User: I have two sequences to work from, a target and a nanobody meant to bind it.
Target, plasmid stabilization system protein from Methanobrevibacter curvatus: MLINLKNTSYKLIFSNKSDKYLKNLKKDNKEDFNNLISKTILITKNPYDSKSLKCKFKGLKRVEYRGYRIVFYIKNKTNPPEIQILDIGLRKIVYK
Starting nanobody: QVQLVESGGGLVQAGGSLRLSCAASRSNSDIINMGWYRQAPGKQRELVADISYDGSTNYADSVKGRFTIARDNAKNTAYLQMNSLKPEDTAVYYCNAITYERLNDPLWGQGTQVTVSS
Where does the nanobody sit?

Expert: Residues are numbered sequentially along each chain, not by an antibody scheme. The modelled site is a helical surface of the target with an oily strip (Phe33, Ile37, Ile41) ringed by lysines (Lys23, Lys26, Lys30), plus a strand edge at Lys11, Leu12 and Phe14. The nanobody's CDR1 brings Asp30, which pairs with Lys30, and Ile32, which lies against Asn34, Ile37, Ser38 and Ile41. CDR2 brings Tyr53, over Glu31, Asn34 and Asn35, and Asp54, hydrogen-bonded to Tyr65. CDR3 brings Ile98, Tyr100, Glu101, Leu103 and Asn104. Everything here is computed: a model's predicted structure and its score for the interface, not a laboratory assay, decide how each variant is judged.

User: Take a variant with three substitutions, p.Ile32Leu in CDR1 and p.Glu101Asp and p.Asn104Phe in CDR3. How does it do?

Expert: Predicted binding is weaker, so the starting design remains the current lead. Leu32 keeps Asn34, Ile37 and Ile41 but leaves Ser38. Phe104 covers Lys11 and Leu12, yet the hydrogen bond from Asn104's side chain to Leu12's backbone is gone. Asp101 loses Glu101's salt bridge with target Lys26, probably because its side chain is shorter. The three changes can't be separated.

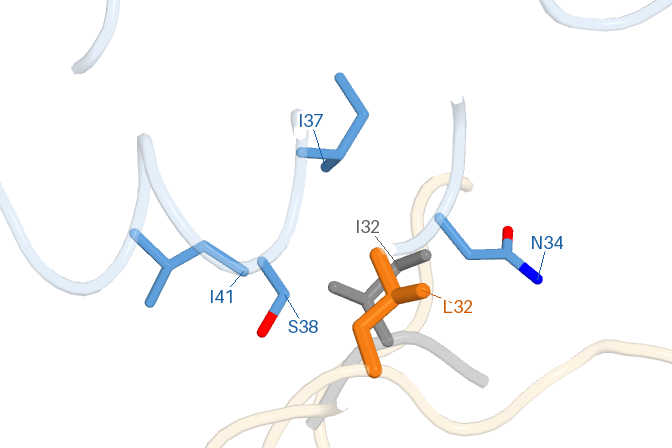
p.Ile32Leu, with the old side chain in gray, the new one in orange and target residues Asn34, Ile37, Ser38 and Ile41 in blue. Only one of the repeated predictions is pictured each time, with dashes for its possible hydrogen bonds; the text goes by what most predictions agree on, which may be fewer bonds.

User: What about larger aromatics: p.Asp30Tyr in CDR1, p.Ser52Trp in CDR2 and p.Leu103Tyr in CDR3?

Expert: The modelled interaction gets much weaker, and the lead stands. The model finds no reliable placement for any of the three new side chains, so there are no new contacts to read. What is at stake is clearer: Asp30's salt bridge with target Lys30, and Leu103's packing against Leu12, Phe14, Ile37 and Ile41. Ser52 had only marginal contact. One possible reason is that so much added bulk doesn't fit.

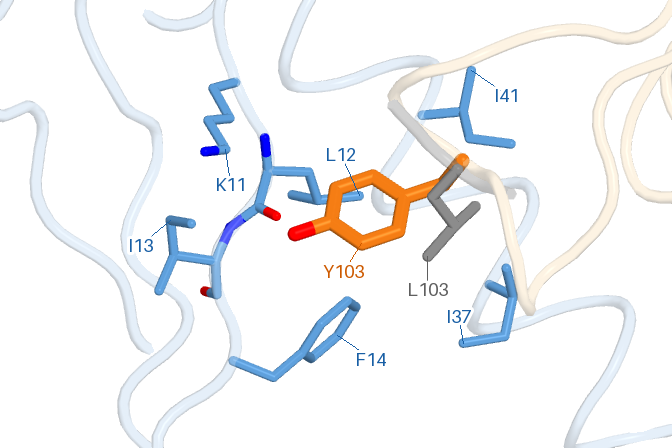
p.Leu103Tyr, the variant laid onto the earlier design's pose, near target residues Lys11, Leu12, Ile13, Phe14, Ile37 and Ile41.

User: And p.Asp30Glu with p.Ile32Pro, both in CDR1, plus p.Tyr100Phe in CDR3?

Expert: This variant is expected to reduce affinity greatly, and it is dropped. Glu30 keeps the negative charge, but again the interface can't be placed with confidence. Phe100 has no hydroxyl, so it can't make Tyr100's hydrogen bond to target Asp19, though it could still offer a ring to Phe33 and Ile37. Which substitution does the harm is unknown.

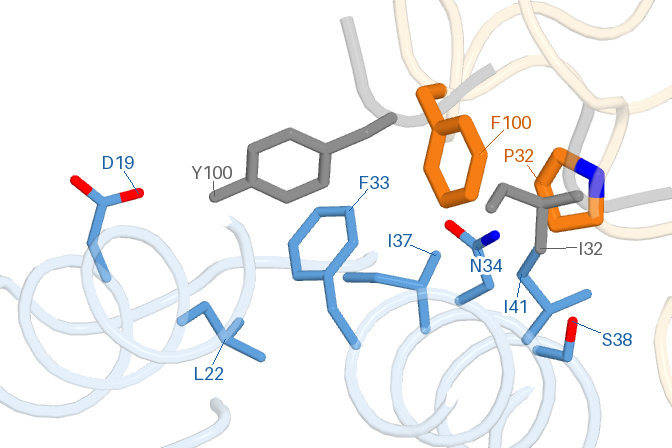
p.Ile32Pro and p.Tyr100Phe, with target residues Asp19, Leu22, Phe33, Asn34, Ile37, Ser38 and Ile41.

User: Now a single substitution in CDR1, p.Ile32Gly.

Expert: Predicted affinity decreases sharply, and the starting design is still the lead. Ile32 lies against Asn34, Ile37, Ser38 and Ile41 on the target; Gly32 has no side chain to do so, and the model no longer settles on one binding pose. Losing that oily contact is the likely cause, since nothing else changes.

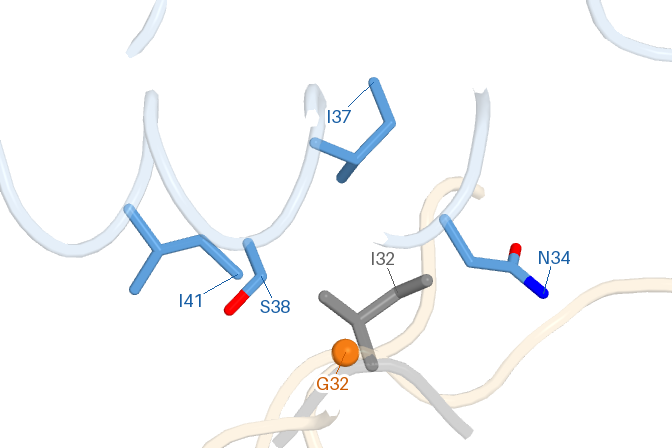
p.Ile32Gly, the variant laid onto the earlier design's pose, near target residues Asn34, Ile37, Ser38 and Ile41.

User: Next, p.Ser52Val in CDR2 together with p.Tyr100Glu and p.Leu103Tyr in CDR3.

Expert: Weaker predicted binding again, so the lead is kept. Here the nanobody shifts on the target. Val52 gains packing on Ser38, Ile41 and Leu42, Glu100 pairs with Lys30, and Tyr103 takes over the hydrogen bond to Asp19 and the contact with Phe33 and Ile37 that Tyr100 had made. In exchange, Asp54 loses Tyr65, and Asn104 loses both Lys11 and Leu12. The new contacts apparently don't repay the lost ones.

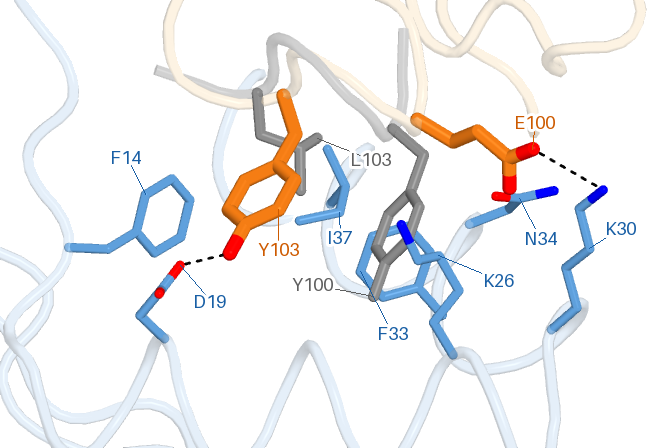
p.Leu103Tyr and p.Tyr100Glu, the old binder laid onto the new pose, with target residues Phe14, Asp19, Lys26, Lys30, Phe33, Asn34 and Ile37.

User: Then p.Asn104His alone, at the strand-edge end of CDR3?

Expert: It is expected to reduce affinity, and it isn't adopted. The local contacts don't explain why: His104 still touches Lys11, still hydrogen-bonds to Leu12's backbone, and even adds packing on Leu12. The one recorded loss is next door, where Leu103 no longer reaches target Ile37.

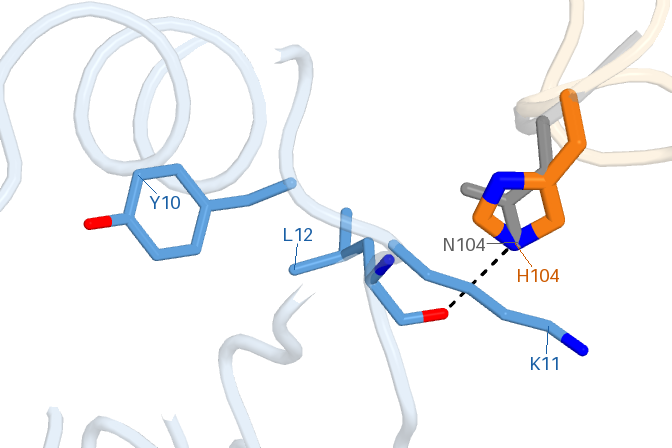
p.Asn104His, with target residues Tyr10, Lys11 and Leu12.

User: In CDR2, what does p.Tyr53Arg do?

Expert: Predicted binding is far weaker, and the lead is unchanged. Tyr53 packs on target Glu31, Asn34 and Asn35 and hydrogen-bonds to the first two. Arg53 might look attractive beside the acidic Glu31, but the model reaches no dependable pose with it. Arginine lacks the aromatic ring, which may matter more here than an added positive charge.

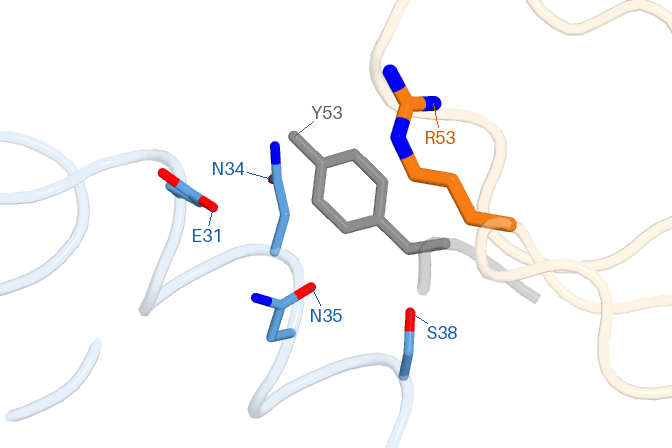
p.Tyr53Arg, with target residues Glu31, Asn34, Asn35 and Ser38.

User: Back in CDR1, p.Asp30Pro on its own?

Expert: The modelled interaction gets much weaker, so Asp30 stays. Asp30 has a salt bridge with Lys30 and a hydrogen bond to Asn34; Pro30 keeps only some packing on Asn34. The uncharged proline can't pair with the lysine, which probably accounts for much of the loss.

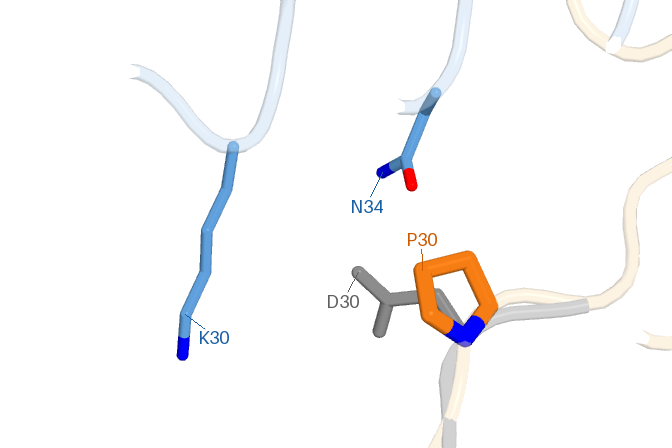
p.Asp30Pro, with target residues Lys30 and Asn34.

User: Three CDR3 substitutions now: p.Ile98Val, p.Tyr100Phe and p.Asn104Tyr.

Expert: Predicted affinity drops a long way, and the variant is set aside. None of the new side chains has a trustworthy position. The contacts at risk are Ile98 on Ile41, Tyr100's hydrogen bond to Asp19, and Asn104's to the backbone of Leu12. Phenylalanine can't replace the hydroxyl at 100, but the blame can't be assigned to one position.

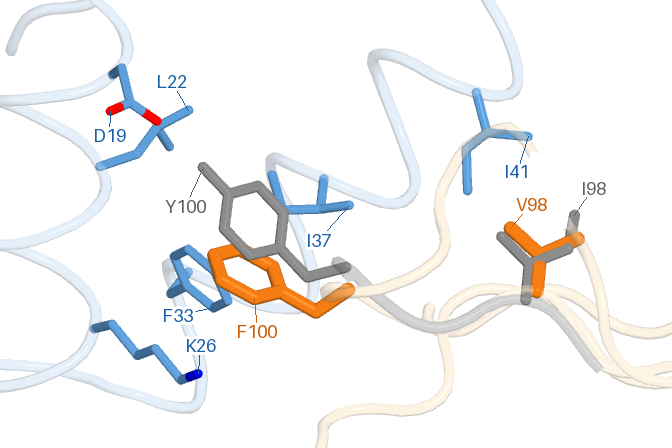
p.Tyr100Phe and p.Ile98Val, the variant laid onto the earlier design's pose, near target residues Asp19, Leu22, Lys26, Phe33, Ile37 and Ile41.

User: Suppose p.Ile32Gly returns, this time with p.Asn33Leu beside it in CDR1 and p.Leu103Ile in CDR3.

Expert: Predicted binding is stronger, and this variant becomes the current lead, carrying all three substitutions. Gly32 gives up Ile32's packing but forms a backbone hydrogen bond to target Ser38. Leu33 packs on Ile41, as Asn33 did, and Ile103 keeps Leu12, Phe14 and Ile41 while leaving Ile37. Asp30 now pairs with Lys26 instead of Lys30 and touches Phe33. Since Gly32 alone did badly, its companions seem to make it tolerable, though which one matters isn't shown.

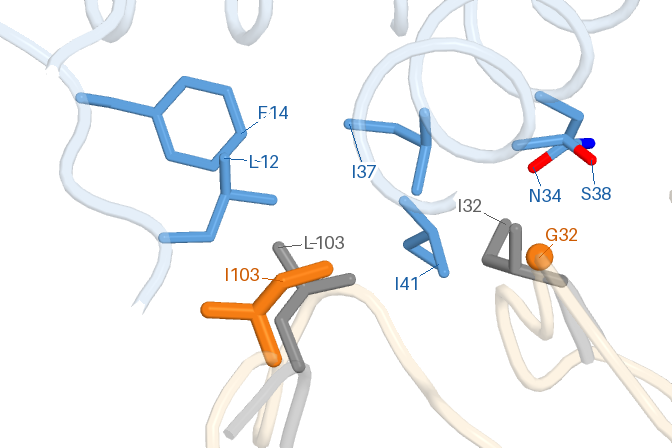
p.Leu103Ile and p.Ile32Gly, with target residues Leu12, Phe14, Asn34, Ile37, Ser38 and Ile41.

User: On that lead, what does p.Ser29Val do, just before Asp30 in CDR1?

Expert: It is expected to enhance affinity, and the lead now carries Val29 too. Neither Ser29 nor Val29 has a lasting contact with the target, so the contacts don't explain the gain. In this lead, Asp30 is paired with both Lys26 and Lys30, and Asp54 with Arg66.

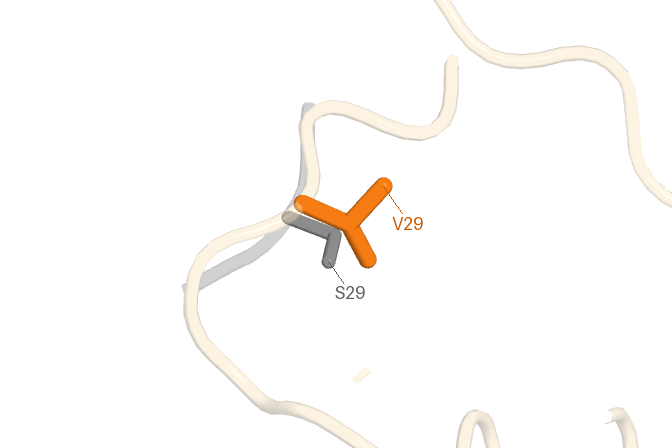
p.Ser29Val, with no target residue close enough to be drawn.

User: And p.Asn28Asp with p.Val29Ile in CDR1, plus p.Ser56Ile in CDR2?

Expert: Predicted affinity is essentially unchanged, so the lead isn't replaced. Asp28 and Ile29 stay clear of the target, as their predecessors did. Ile56 does gain packing on target Leu42, but one extra oily contact at the margin brings no visible benefit in this combination.

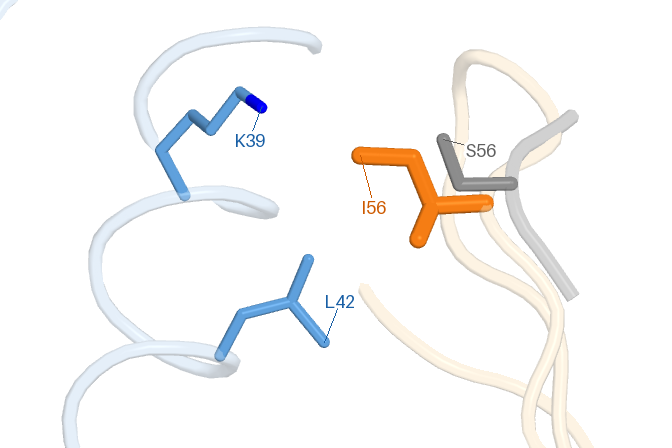
p.Ser56Ile, with target residues Lys39 and Leu42.

User: How does p.Asp30Tyr fare alone, in this newer lead?

Expert: Predicted binding is weaker, and Asp30 is retained. Tyr30 packs on Lys26, Lys30 and Phe33, the same residues Asp30 engages, but it has no negative charge to pair with the two lysines. Glu101's salt bridge with Lys26 disappears as well. Contact without charge seems a poor exchange here.

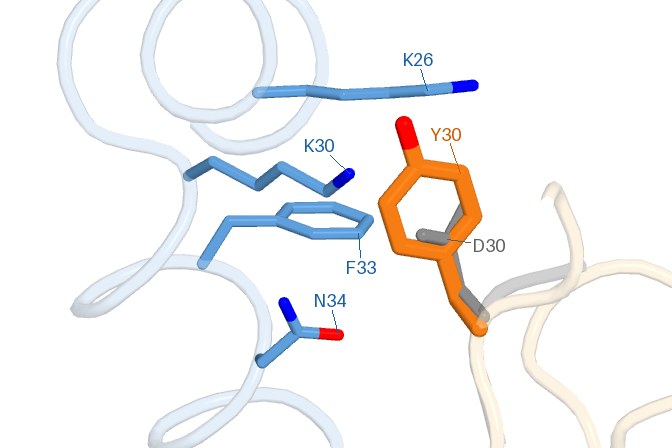
p.Asp30Tyr, with target residues Lys26, Lys30, Phe33 and Asn34.

User: Now p.Gly32Asp in CDR1 with p.Tyr100Leu and p.Ile103Pro in CDR3.

Expert: The modelled interaction gets far weaker, and the lead holds. The model can't fix a pose for the new residues. Leu100 is oily but has neither the ring nor the hydroxyl that Tyr100 uses on Phe33, Ile37 and Asp19, a plausible part of the loss. Asp32 and Pro103 change at the same time, so their shares remain unknown.

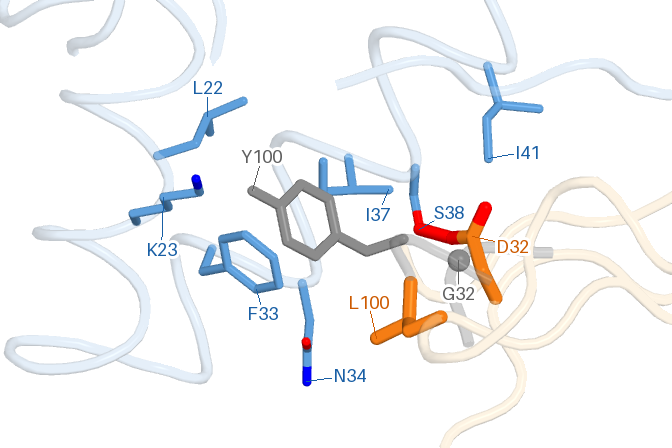
p.Tyr100Leu and p.Gly32Asp, with target residues Leu22, Lys23, Phe33, Asn34, Ile37, Ser38 and Ile41.

User: What about p.Asp54Val by itself in CDR2?

Expert: Predicted affinity decreases greatly, so Asp54 remains. It hydrogen-bonds to target Tyr65 and forms a salt bridge with Arg66. Val54 merely packs on Asn35. An uncharged, nonpolar side chain can't make either of the lost interactions, which likely explains the result.

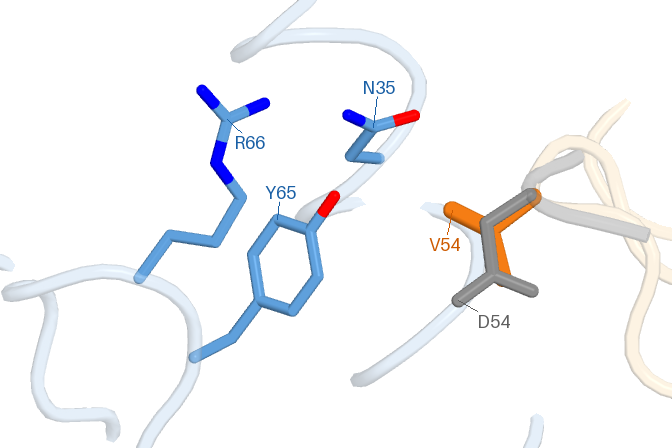
p.Asp54Val, with target residues Asn35, Tyr65 and Arg66.

User: In CDR3, p.Ile98Leu, p.Ile103Leu and p.Asn104Tyr together?

Expert: Much weaker binding is predicted, and the lead is untouched. Leu103 restores the starting residue, while Leu98 is as oily as Ile98, yet no firm pose emerges. Tyr104 may be the hardest to accommodate, being much bulkier than the asparagine that bonds to Leu12's backbone, but the combination doesn't prove it.

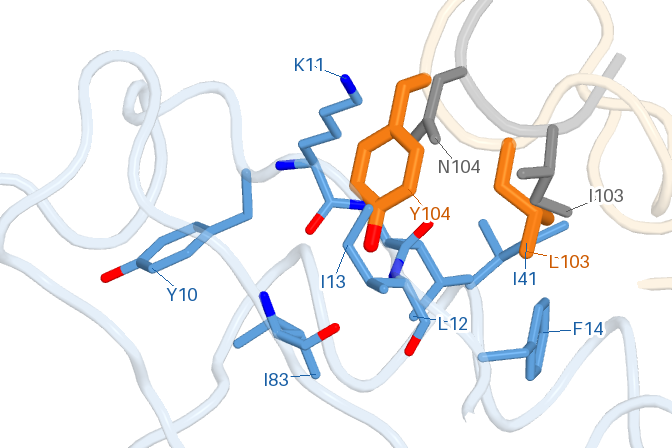
p.Ile103Leu and p.Asn104Tyr, the variant laid onto the earlier design's pose, near target residues Tyr10, Lys11, Leu12, Ile13, Phe14, Ile41 and Ile83.

User: And p.Asp30Asn and p.Gly32Leu in CDR1, with p.Ile103Met in CDR3?

Expert: This one is expected to reduce affinity severely, and it isn't carried forward. Asn30 is close to aspartate in size but neutral, so it can't form the salt bridges with Lys26 and Lys30; that may contribute. The pose is too uncertain to judge Leu32 or Met103 separately.

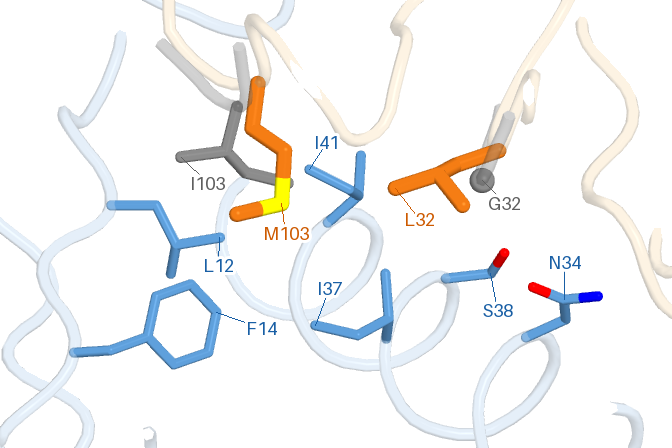
p.Ile103Met and p.Gly32Leu, with target residues Leu12, Phe14, Asn34, Ile37, Ser38 and Ile41.

User: Which design is the overall best, then?

Expert: It is the lead with Val29, Gly32, Leu33 and Ile103. Its predicted binding is far stronger than the starting design's, and its modelled interface is confident, though whether it binds in reality is unknown.
Final nanobody: QVQLVESGGGLVQAGGSLRLSCAASRSNVDIGLMGWYRQAPGKQRELVADISYDGSTNYADSVKGRFTIARDNAKNTAYLQMNSLKPEDTAVYYCNAITYERINDPLWGQGTQVTVSS

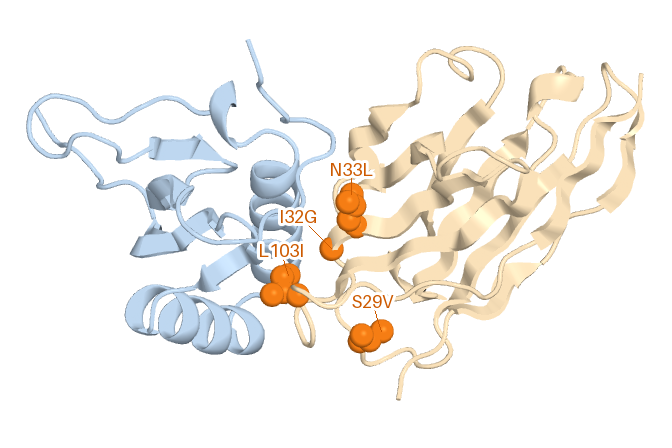
The whole final complex, target in pale blue and binder in pale orange, with the side chains that differ from the start as orange spheres.

User: So what does this target want from a binder?

Expert: The predictions favor acids facing its basic residues. Asp30 serves Lys26 and Lys30, and neither proline nor tyrosine replaces it alone. Asp54 serves Tyr65 and Arg66, and valine fails there. Glu101 pairs with Lys26; its only replacement, aspartate, lost that contact, but in a combination.

They also favor Tyr53 over Glu31, Asn34 and Asn35, rather than arginine. Tyr100 suits the spot between Asp19 and the oily Phe33 and Ile37; phenylalanine, glutamate and leucine all appear in weaker variants, though never alone. Asn104 suits the strand edge at Lys11 and Leu12: histidine alone is weaker, and the larger aromatics appear only in losing combinations.

Positions 98 and 103 call for oily side chains against Ile41, with position 103 also reaching Leu12. Isoleucine is present at both in the best design, but no variant isolates it. Position 32 depends on its surroundings: glycine fails in the starting design yet works alongside Leu33 and Ile103. Val29 helps without touching the target, for reasons the contacts don't show.

What to avoid, on these predictions, is giving up a charge pair for plain packing, or assuming that extra bulk or an extra contact will mean tighter binding.